Client: My target is a bacterial PIN domain nuclease from a toxin-antitoxin system: MNLLLDTHIALWAIGDNPNLPQKAKELIMDPDNSVYFSSVSTWEVMMKHDAPHTNLSLTASEFVEYCEEAGYFQLNMNNKHVVAASRLDTSEAENHGHKDPFDRLLLAQAKAENYSFLTHDSKIEWYNEKCVIKV

The starting design is a minibinder of 93 residues: SNKSGLPEEEYEARYKELQKEFIKLLKRTMIKEGLKKFSDEELSKILDDIAEKLKKKFPPLSDEDFEEMKRQGKKVYLFFMFIVTGIPLVNIN

In silico complex, binder last:
């Protein structure tokens, strides 16, 4: 499988093991899986680092470096991915007030590339996409 | 650096395929050995064996590419052991 990590899973895998779900550990360690991280997640890390209330100490540059050292492959964002995001059914998420553009774009990238999207966030299930692996 | 004689895009694609195969074999070895902690000597031998096996499949890539792949493989191993044990190893905070 080609696994796309959501941002929290990637952060836990590189630096906060106690929060990383056991199923996520098993999937990341599976030899038949190639693990990817997105430039969208890098952008989210940058914004969390810059935001005074999240106080994330990790820089975008360090995030990329640690993900690559961990053996995760980059998935660049492109126009195909953005177009795929515009075609997601967002109605259930909007009914619950979910407006996270990072989650929407990450899921769209996974769908467009036929990757599995690895997430701990149950709110992603509101998009009803088969590529989601909830851990 | 690219010493393969391939165009840069082709070299980078070939190197990425090497990385995928190297990481796959490293994971297989770790699981076969019961996810035990390797000594530095054991890890070096494992990385050397994987590199020797893959040289036959990637002939335009240089000896320097395989030495870099072994250095990268050591870091990947440390992150995998961090995932397994929860104990930070060198260079991961």
């Amino acid at each position: 499988m080609n696994l796309l990590l959501d941002t929290h899973i990637a952060l836990w895998a590189i630096g906060d093991n106690p929060n990383l779900p056991q199923k996520a550990k098993e999937l990341i360690m599976d030899p038949d899986n190639s693990v990817y991280f997105s430039s969208v997640s890098t952008w989210e890390v940058m914004m969390k680092h810059d935001a005074p209330h999240t106080n994330l100490s990790l820089t975008a540059s360090e995030f990329v470096e640690y993900c690559e050292e961990a053996g995760y492959f980059q998935l660049n964002m492109n126009n195909k991915h953005v177009v795929a995001a515009s075609r997601l059914d967002t109605s259930e998420a909007e009914n619950h007030g979910h407006k996270d553009p990072f989650d929407r774009l990450l899921l769209a990238q996974a769908k467009a590339e036929n990757y599995s999207f690895l997430t701990h966030d149950s709110k992603i299930e509101w998009y009803n996409e088969k590529c989601v692996i909830k851990v | 650096s690219n010493k393969s004689g391939l165009p840069e895009e082709e070299y980078e694609a070939r190197y990425k395929e090497l990385q995928k195969e190297f990481i796959k074999l490293l994971k297989r070895t770790m699981i076969k050995e019961g996810l035990k902690k390797f000594s530095d000597e054991e890890l070096s031998k494992i990385l050397d064996d994987i590199a020797e096996k893959l040289k036959k499949k990637f002939p335009p890539l240089s000896d320097e590419d395989f030495e870099e792949m072994k250095r990268q493989g050591k870091k990947v191993y440390l992150f995998f052991m961090f995932i397994v044990t929860g104990i930070p190893l060198v260079n991961i905070n």

What is the site like?

Consultant: The structures and binding effects here all come from computation rather than measurement. The binder's first helix lies across the target's strand residues Tyr36 and Phe73 and a loop containing Asp30, Pro31 and Asp32. Its third helix covers a mostly hydrophobic patch that includes the target's Ile14, Met29, Tyr66 and Ala70, with Glu69 alongside.

Client: What does mutating the binder's valine 76 to serine do?

Consultant: Predicted binding is greatly reduced. Val76, in the third helix, makes a backbone-to-backbone hydrogen bond with the target's Glu69, whereas the variant cannot be placed reliably. Serine has the same backbone groups, so the likely loss is nonpolar bulk that seats the helix. The starting design remains the running best.

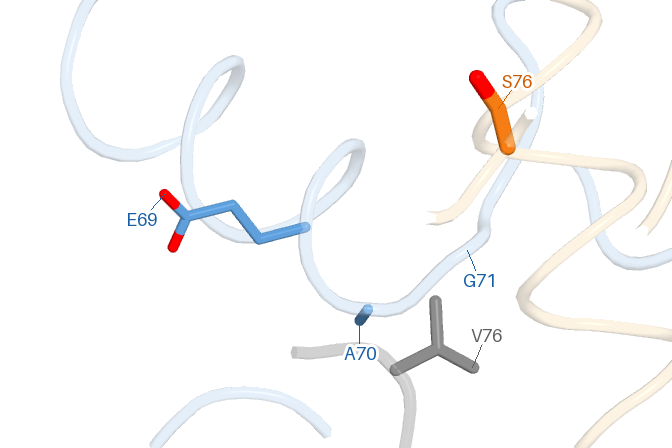
Valine 76 to serine, overlaid on the earlier pose near target Glu69, Ala70 and Gly71, with the old side chain gray, the new one orange and target residues blue. Each close-up shows one of several predicted models, with close polar atoms joined by dashes; the text follows the consensus of the predictions, so the two can differ.

Client: And lysine 20 to glutamate, in the first helix?

Consultant: That is predicted to be strongly deleterious, so lysine stays. Lys20 hydrogen-bonds to the target's Tyr36 and rests against Phe73; with glutamate, no dependable binding mode emerges. A negative charge may be unwelcome on a helix that also faces the target's acidic loop.

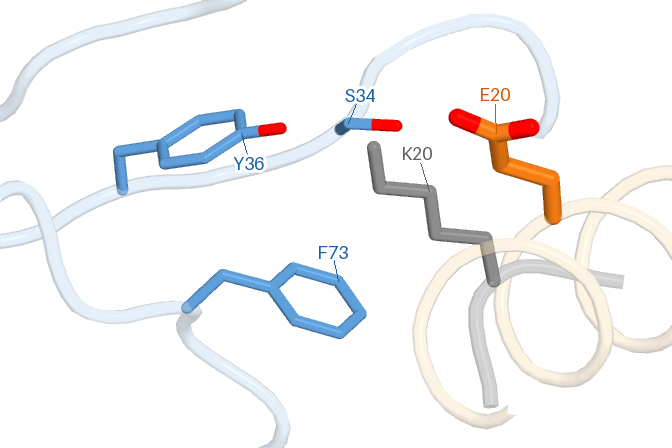
Lysine 20 to glutamate, overlaid on the earlier pose beside target Ser34, Tyr36 and Phe73.

Client: What about glutamine 72 to lysine, in the third helix?

Consultant: Predicted binding is improved, and this variant becomes the running best. Gln72 only grazes the target's Glu68, and Lys72 has no lasting partner, though the binder's Val84 now reaches target Met29. General attraction to the acidic Glu68 and Glu69 could contribute, but no direct contact at position 72 explains the gain.

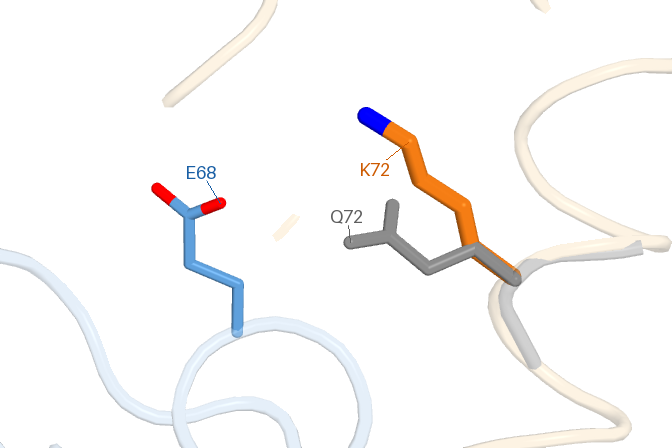
Glutamine 72 to lysine, with target Glu68.

Client: How does lysine 27 to tyrosine fare?

Consultant: It sharply reduces predicted binding and is set aside. From the first helix, Lys27 hydrogen-bonds to the target's backbone at Ile28, Asp30 and Asn33 while lying against Met29 and Pro31. The variant's placement is uncertain. Lysine's flexible chain and ammonium tip can serve several carbonyls at once, which a rigid ring with one hydroxyl presumably cannot.

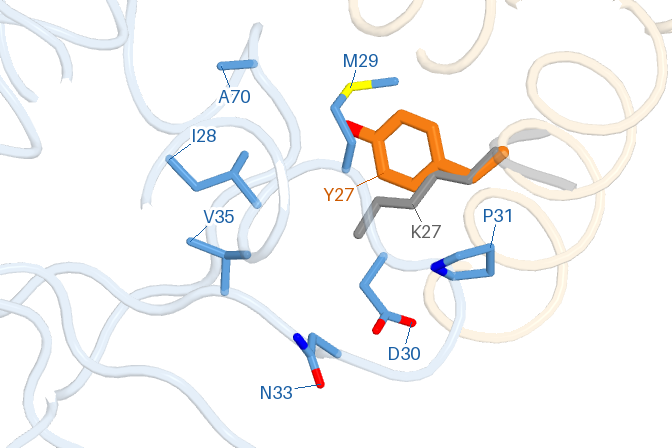
Lysine 27 to tyrosine, overlaid on the earlier pose among target Ile28, Asp30, Pro31 and Asn33.

Client: Suppose we change isoleucine 83 to leucine, in the third helix.

Consultant: Predicted binding is essentially unchanged, and Ile83 is retained. Both residues touch the target's Lys25 and Met29 and hydrogen-bond through their backbone to Asn17. Leucine also reaches target Ala13 and Ile28 without clear benefit, suggesting that either hydrophobic shape fits.

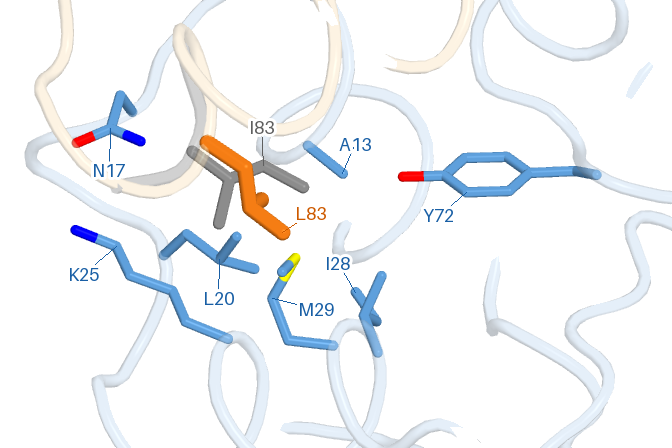
Isoleucine 83 to leucine, with target Ala13, Asn17, Lys25, Ile28 and Met29.

Client: And isoleucine 83 to glutamate?

Consultant: Predicted binding is much reduced, so isoleucine stays. Glu83 finds no stable contact and the binder shifts. Its Val76 loses the bond to target Glu69, and its Phe82 parts from target Gly15 and Asn17, although its Met30 now meets target Met29. The patch probably resists burying a carboxylate.

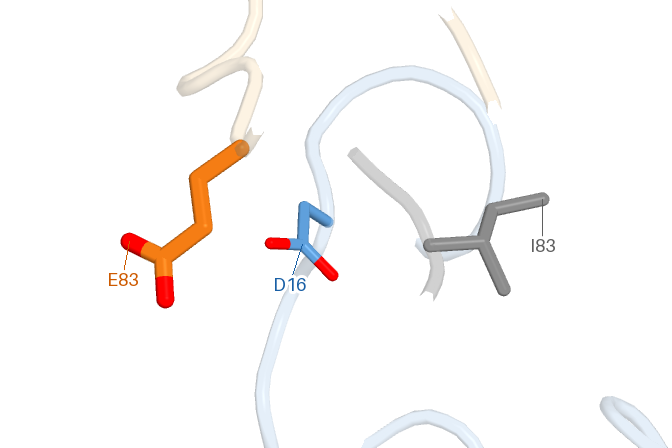
Isoleucine 83 to glutamate, with the old binder overlaid on the new pose and target Asp16 shown.

Client: What happens with arginine 28 to lysine and phenylalanine 80 to leucine together?

Consultant: The pair is predicted to be beneficial, and both join the running best. In the first helix, Lys28 keeps arginine's contact with target Pro31 but lacks its salt bridge to Asp32. In the third, Leu80 sits against target Met29 as phenylalanine does. These contacts do not account for the improvement, and neither mutation can be credited alone.

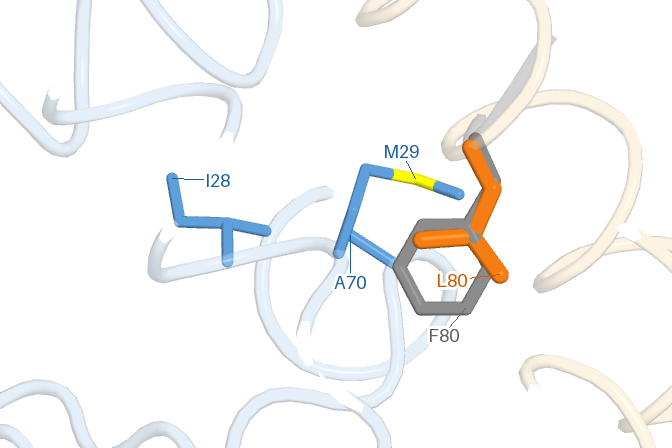
Phenylalanine 80 to leucine, with target Ile28, Met29 and Ala70.

Client: What about phenylalanine 82 to alanine, in the third helix?

Consultant: Predicted binding is improved, making this the running best. Phe82 contacts the target's Ile14, Gly15 and Asn17, while alanine merely brushes Asn17, and the backbone bonds from binder positions 82 and 83 to that residue disappear. In exchange, binder Phe79 reaches target Tyr66, and binder Ile92 touches target Leu11 and forms a backbone hydrogen bond to Ser57. Removing the ring may let the binder's terminal loop settle against the target.

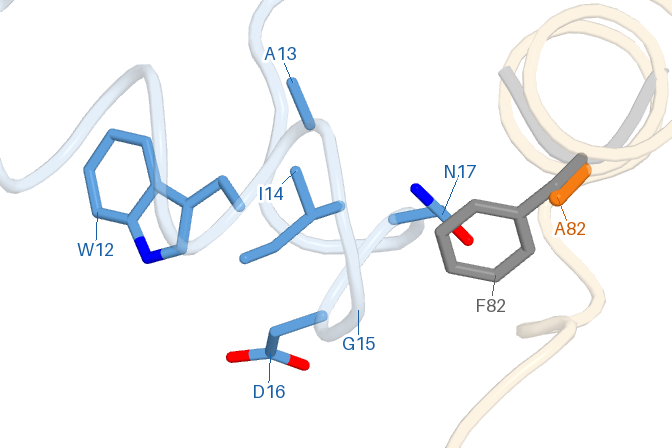
Phenylalanine 82 to alanine, with the target stretch from Trp12 to Asn17.

Client: How does phenylalanine 79 to aspartate compare?

Consultant: It is predicted to be highly deleterious and is dropped. From the third helix, Phe79 spans the target's Ile14, Tyr66, Glu69 and Ala70, whereas aspartate reaches only Ala70. The binder's Val76, Ile83 and Val84 also lose contacts, though its Ile23 and Met30 gain some. A short acid likely leaves the hydrophobic surface uncovered while repelling target Glu69.

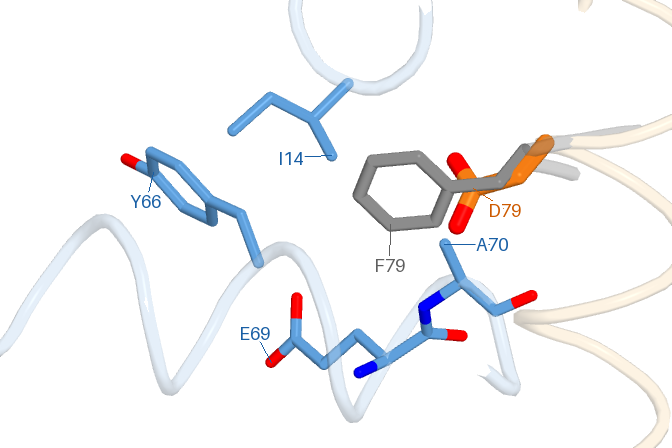
Phenylalanine 79 to aspartate, with target Ile14, Tyr66, Glu69 and Ala70.

Client: And phenylalanine 79 to leucine?

Consultant: Predicted binding is reduced, though less severely, and Phe79 remains. Leucine likewise keeps only target Ala70, giving up Ile14, Tyr66 and Glu69. Hydrophobicity alone seems insufficient here: the breadth of an aromatic ring appears to matter.

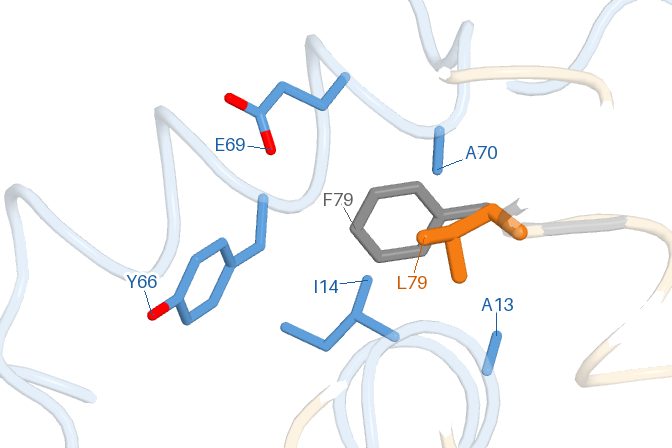
Phenylalanine 79 to leucine, with target Ala13, Ile14, Tyr66, Glu69 and Ala70.

Client: What does lysine 20 to leucine do?

Consultant: It is predicted to be neutral, so the running best stands. Leucine preserves the contact with target Phe73 but forfeits the hydrogen bond to Tyr36. That bond therefore looks dispensable, and glutamate's penalty more plausibly comes from adding negative charge than from removing lysine.

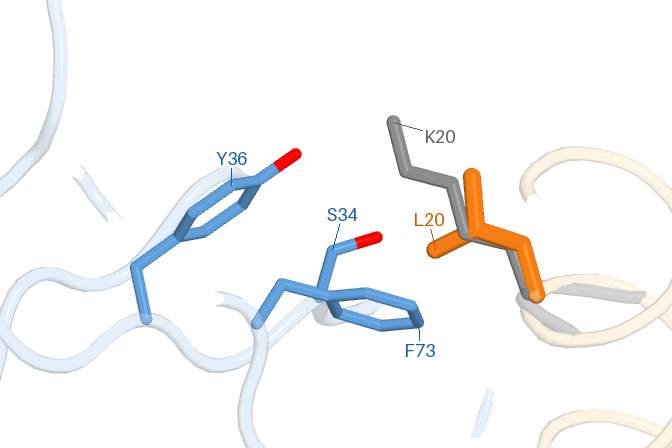
Lysine 20 to leucine, with target Ser34, Tyr36 and Phe73.

Client: And valine 90 to isoleucine, in the terminal loop?

Consultant: Predicted binding is about the same, and valine is kept. Both touch the target's Tyr66. The larger isoleucine also reaches target Ile14, but the binder's Ile92 loses its own contact with Tyr66, so gain and loss may cancel.

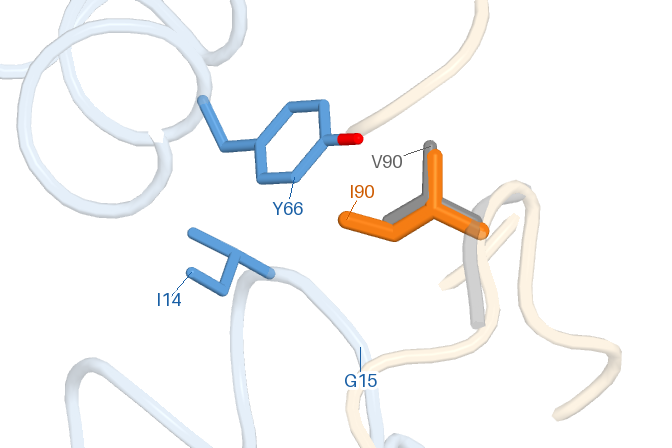
Valine 90 to isoleucine, with target Ile14, Gly15 and Tyr66.

Client: What about leucine 80 to serine?

Consultant: The mutation is predicted to be neutral and is not carried forward. Serine still meets target Met29. The binder's Met30 replaces its Val84 against that methionine, and its Ile23 gains target Phe73, while its Lys27 loses the bonds to target Asp30 and Asn33. Position 80 apparently does not require a large hydrophobic group.

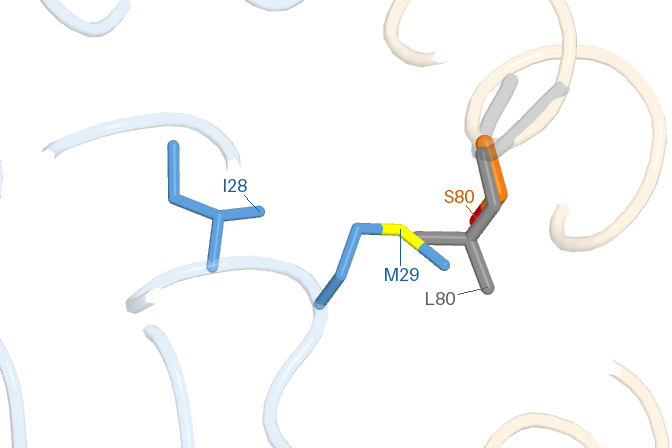
Leucine 80 to serine, with target Ile28 and Met29.

Client: Suppose we combine lysine 16 to threonine with phenylalanine 79 to tyrosine.

Consultant: Predicted binding is effectively unchanged, as is the running best. In the first helix, Thr16 keeps target Phe73 but lets go of Tyr36. Tyr79 retains target Ile14, Glu69 and Ala70, loses Tyr66 and adds a hydrogen bond to Glu69. Elsewhere, binder Ile23 gains target Phe73, and binder Ile92 loses its bond to target Ser57. This fits an aromatic preference at position 79, although the mutations could offset each other.

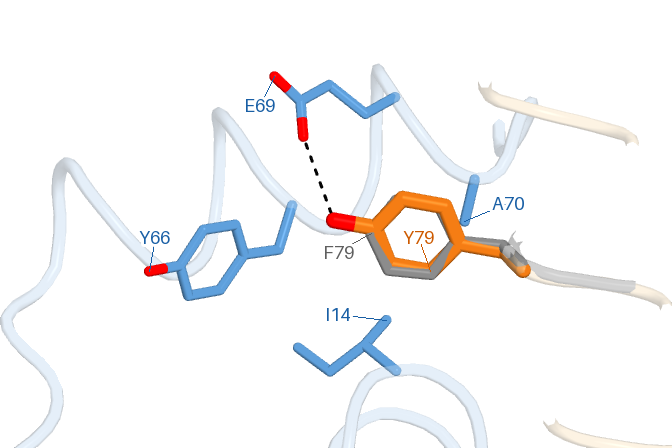
Phenylalanine 79 to tyrosine, with target Ile14, Tyr66, Glu69 and Ala70.

Client: How about glutamine 19 to arginine with lysine 72 to tyrosine?

Consultant: Together they are predicted to be neutral, and neither is adopted. Arg19, in the first helix, lies against target Phe73 just as glutamine does. Where Lys72 only skims target Glu69, Tyr72 rests on it and hydrogen-bonds to the backbone of Glu68. The binder's Ile23 and Val76 gain contacts too, while its Lys27 loses the bond to target Asp30. Extra contacts need not mean stronger predicted binding.

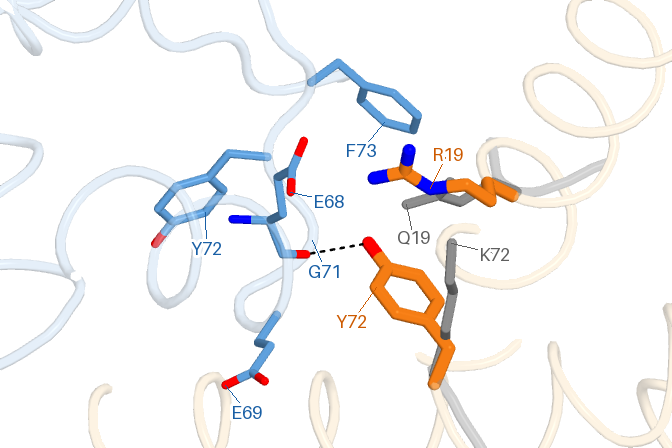
Glutamine 19 to arginine and lysine 72 to tyrosine, with target Glu68, Glu69, Gly71 and Phe73.

Client: And leucine 80 to asparagine?

Consultant: Predicted binding is again about unchanged, so leucine stays. Asparagine maintains the contact with target Met29. As with serine, binder Ile23 gains target Phe73, and binder Lys27 loses its bonds to target Asp30 and Asn33. The position seems tolerant of polar side chains.

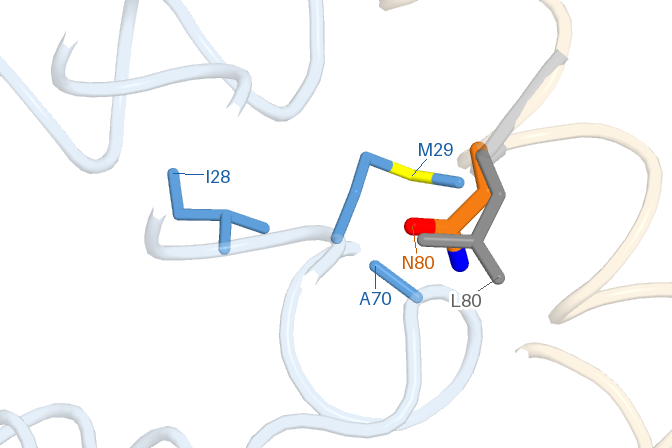
Leucine 80 to asparagine, with target Ile28, Met29 and Ala70.

Client: Which design is best overall?

Consultant: The one combining glutamine 72 to lysine, arginine 28 to lysine, phenylalanine 80 to leucine and phenylalanine 82 to alanine. Its predicted binding is greatly improved over the start, and its interface is modelled with confidence. Its sequence is: SNKSGLPEEEYEARYKELQKEFIKLLKKTMIKEGLKKFSDEELSKILDDIAEKLKKKFPPLSDEDFEEMKRKGKKVYLFLMAIVTGIPLVNIN

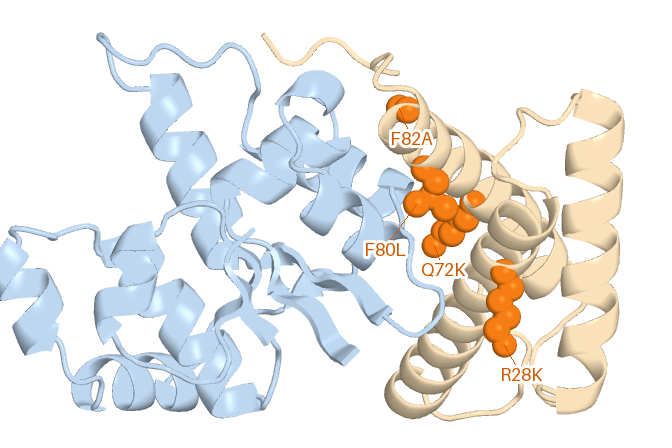
The final complex, with the target pale blue, the binder pale orange and side chains that differ from the start as orange spheres.

Client: So what does this target want from a binder?

Consultant: On the binder's third helix, the predictions favor an aromatic ring at 79 to cover target Ile14, Tyr66 and Ala70, valine at 76, and isoleucine or leucine at 83. They prefer alanine to phenylalanine at 82, perhaps to make room for the terminal loop, and lysine to glutamine at 72. On the first helix, they favor Lys27 for bonding to the target's backbone. The best design also pairs binder Lys24 and Lys75 with target Asp32 and Glu69, respectively, though no variant tests those salt bridges.

There is latitude at binder position 80, which accepts leucine, serine or asparagine, at 20, which accepts lysine or leucine, and at 90, which accepts valine or isoleucine. The predictions argue against acidic residues at 20, 79 and 83, serine at 76, tyrosine at 27 and, less strongly, leucine at 79.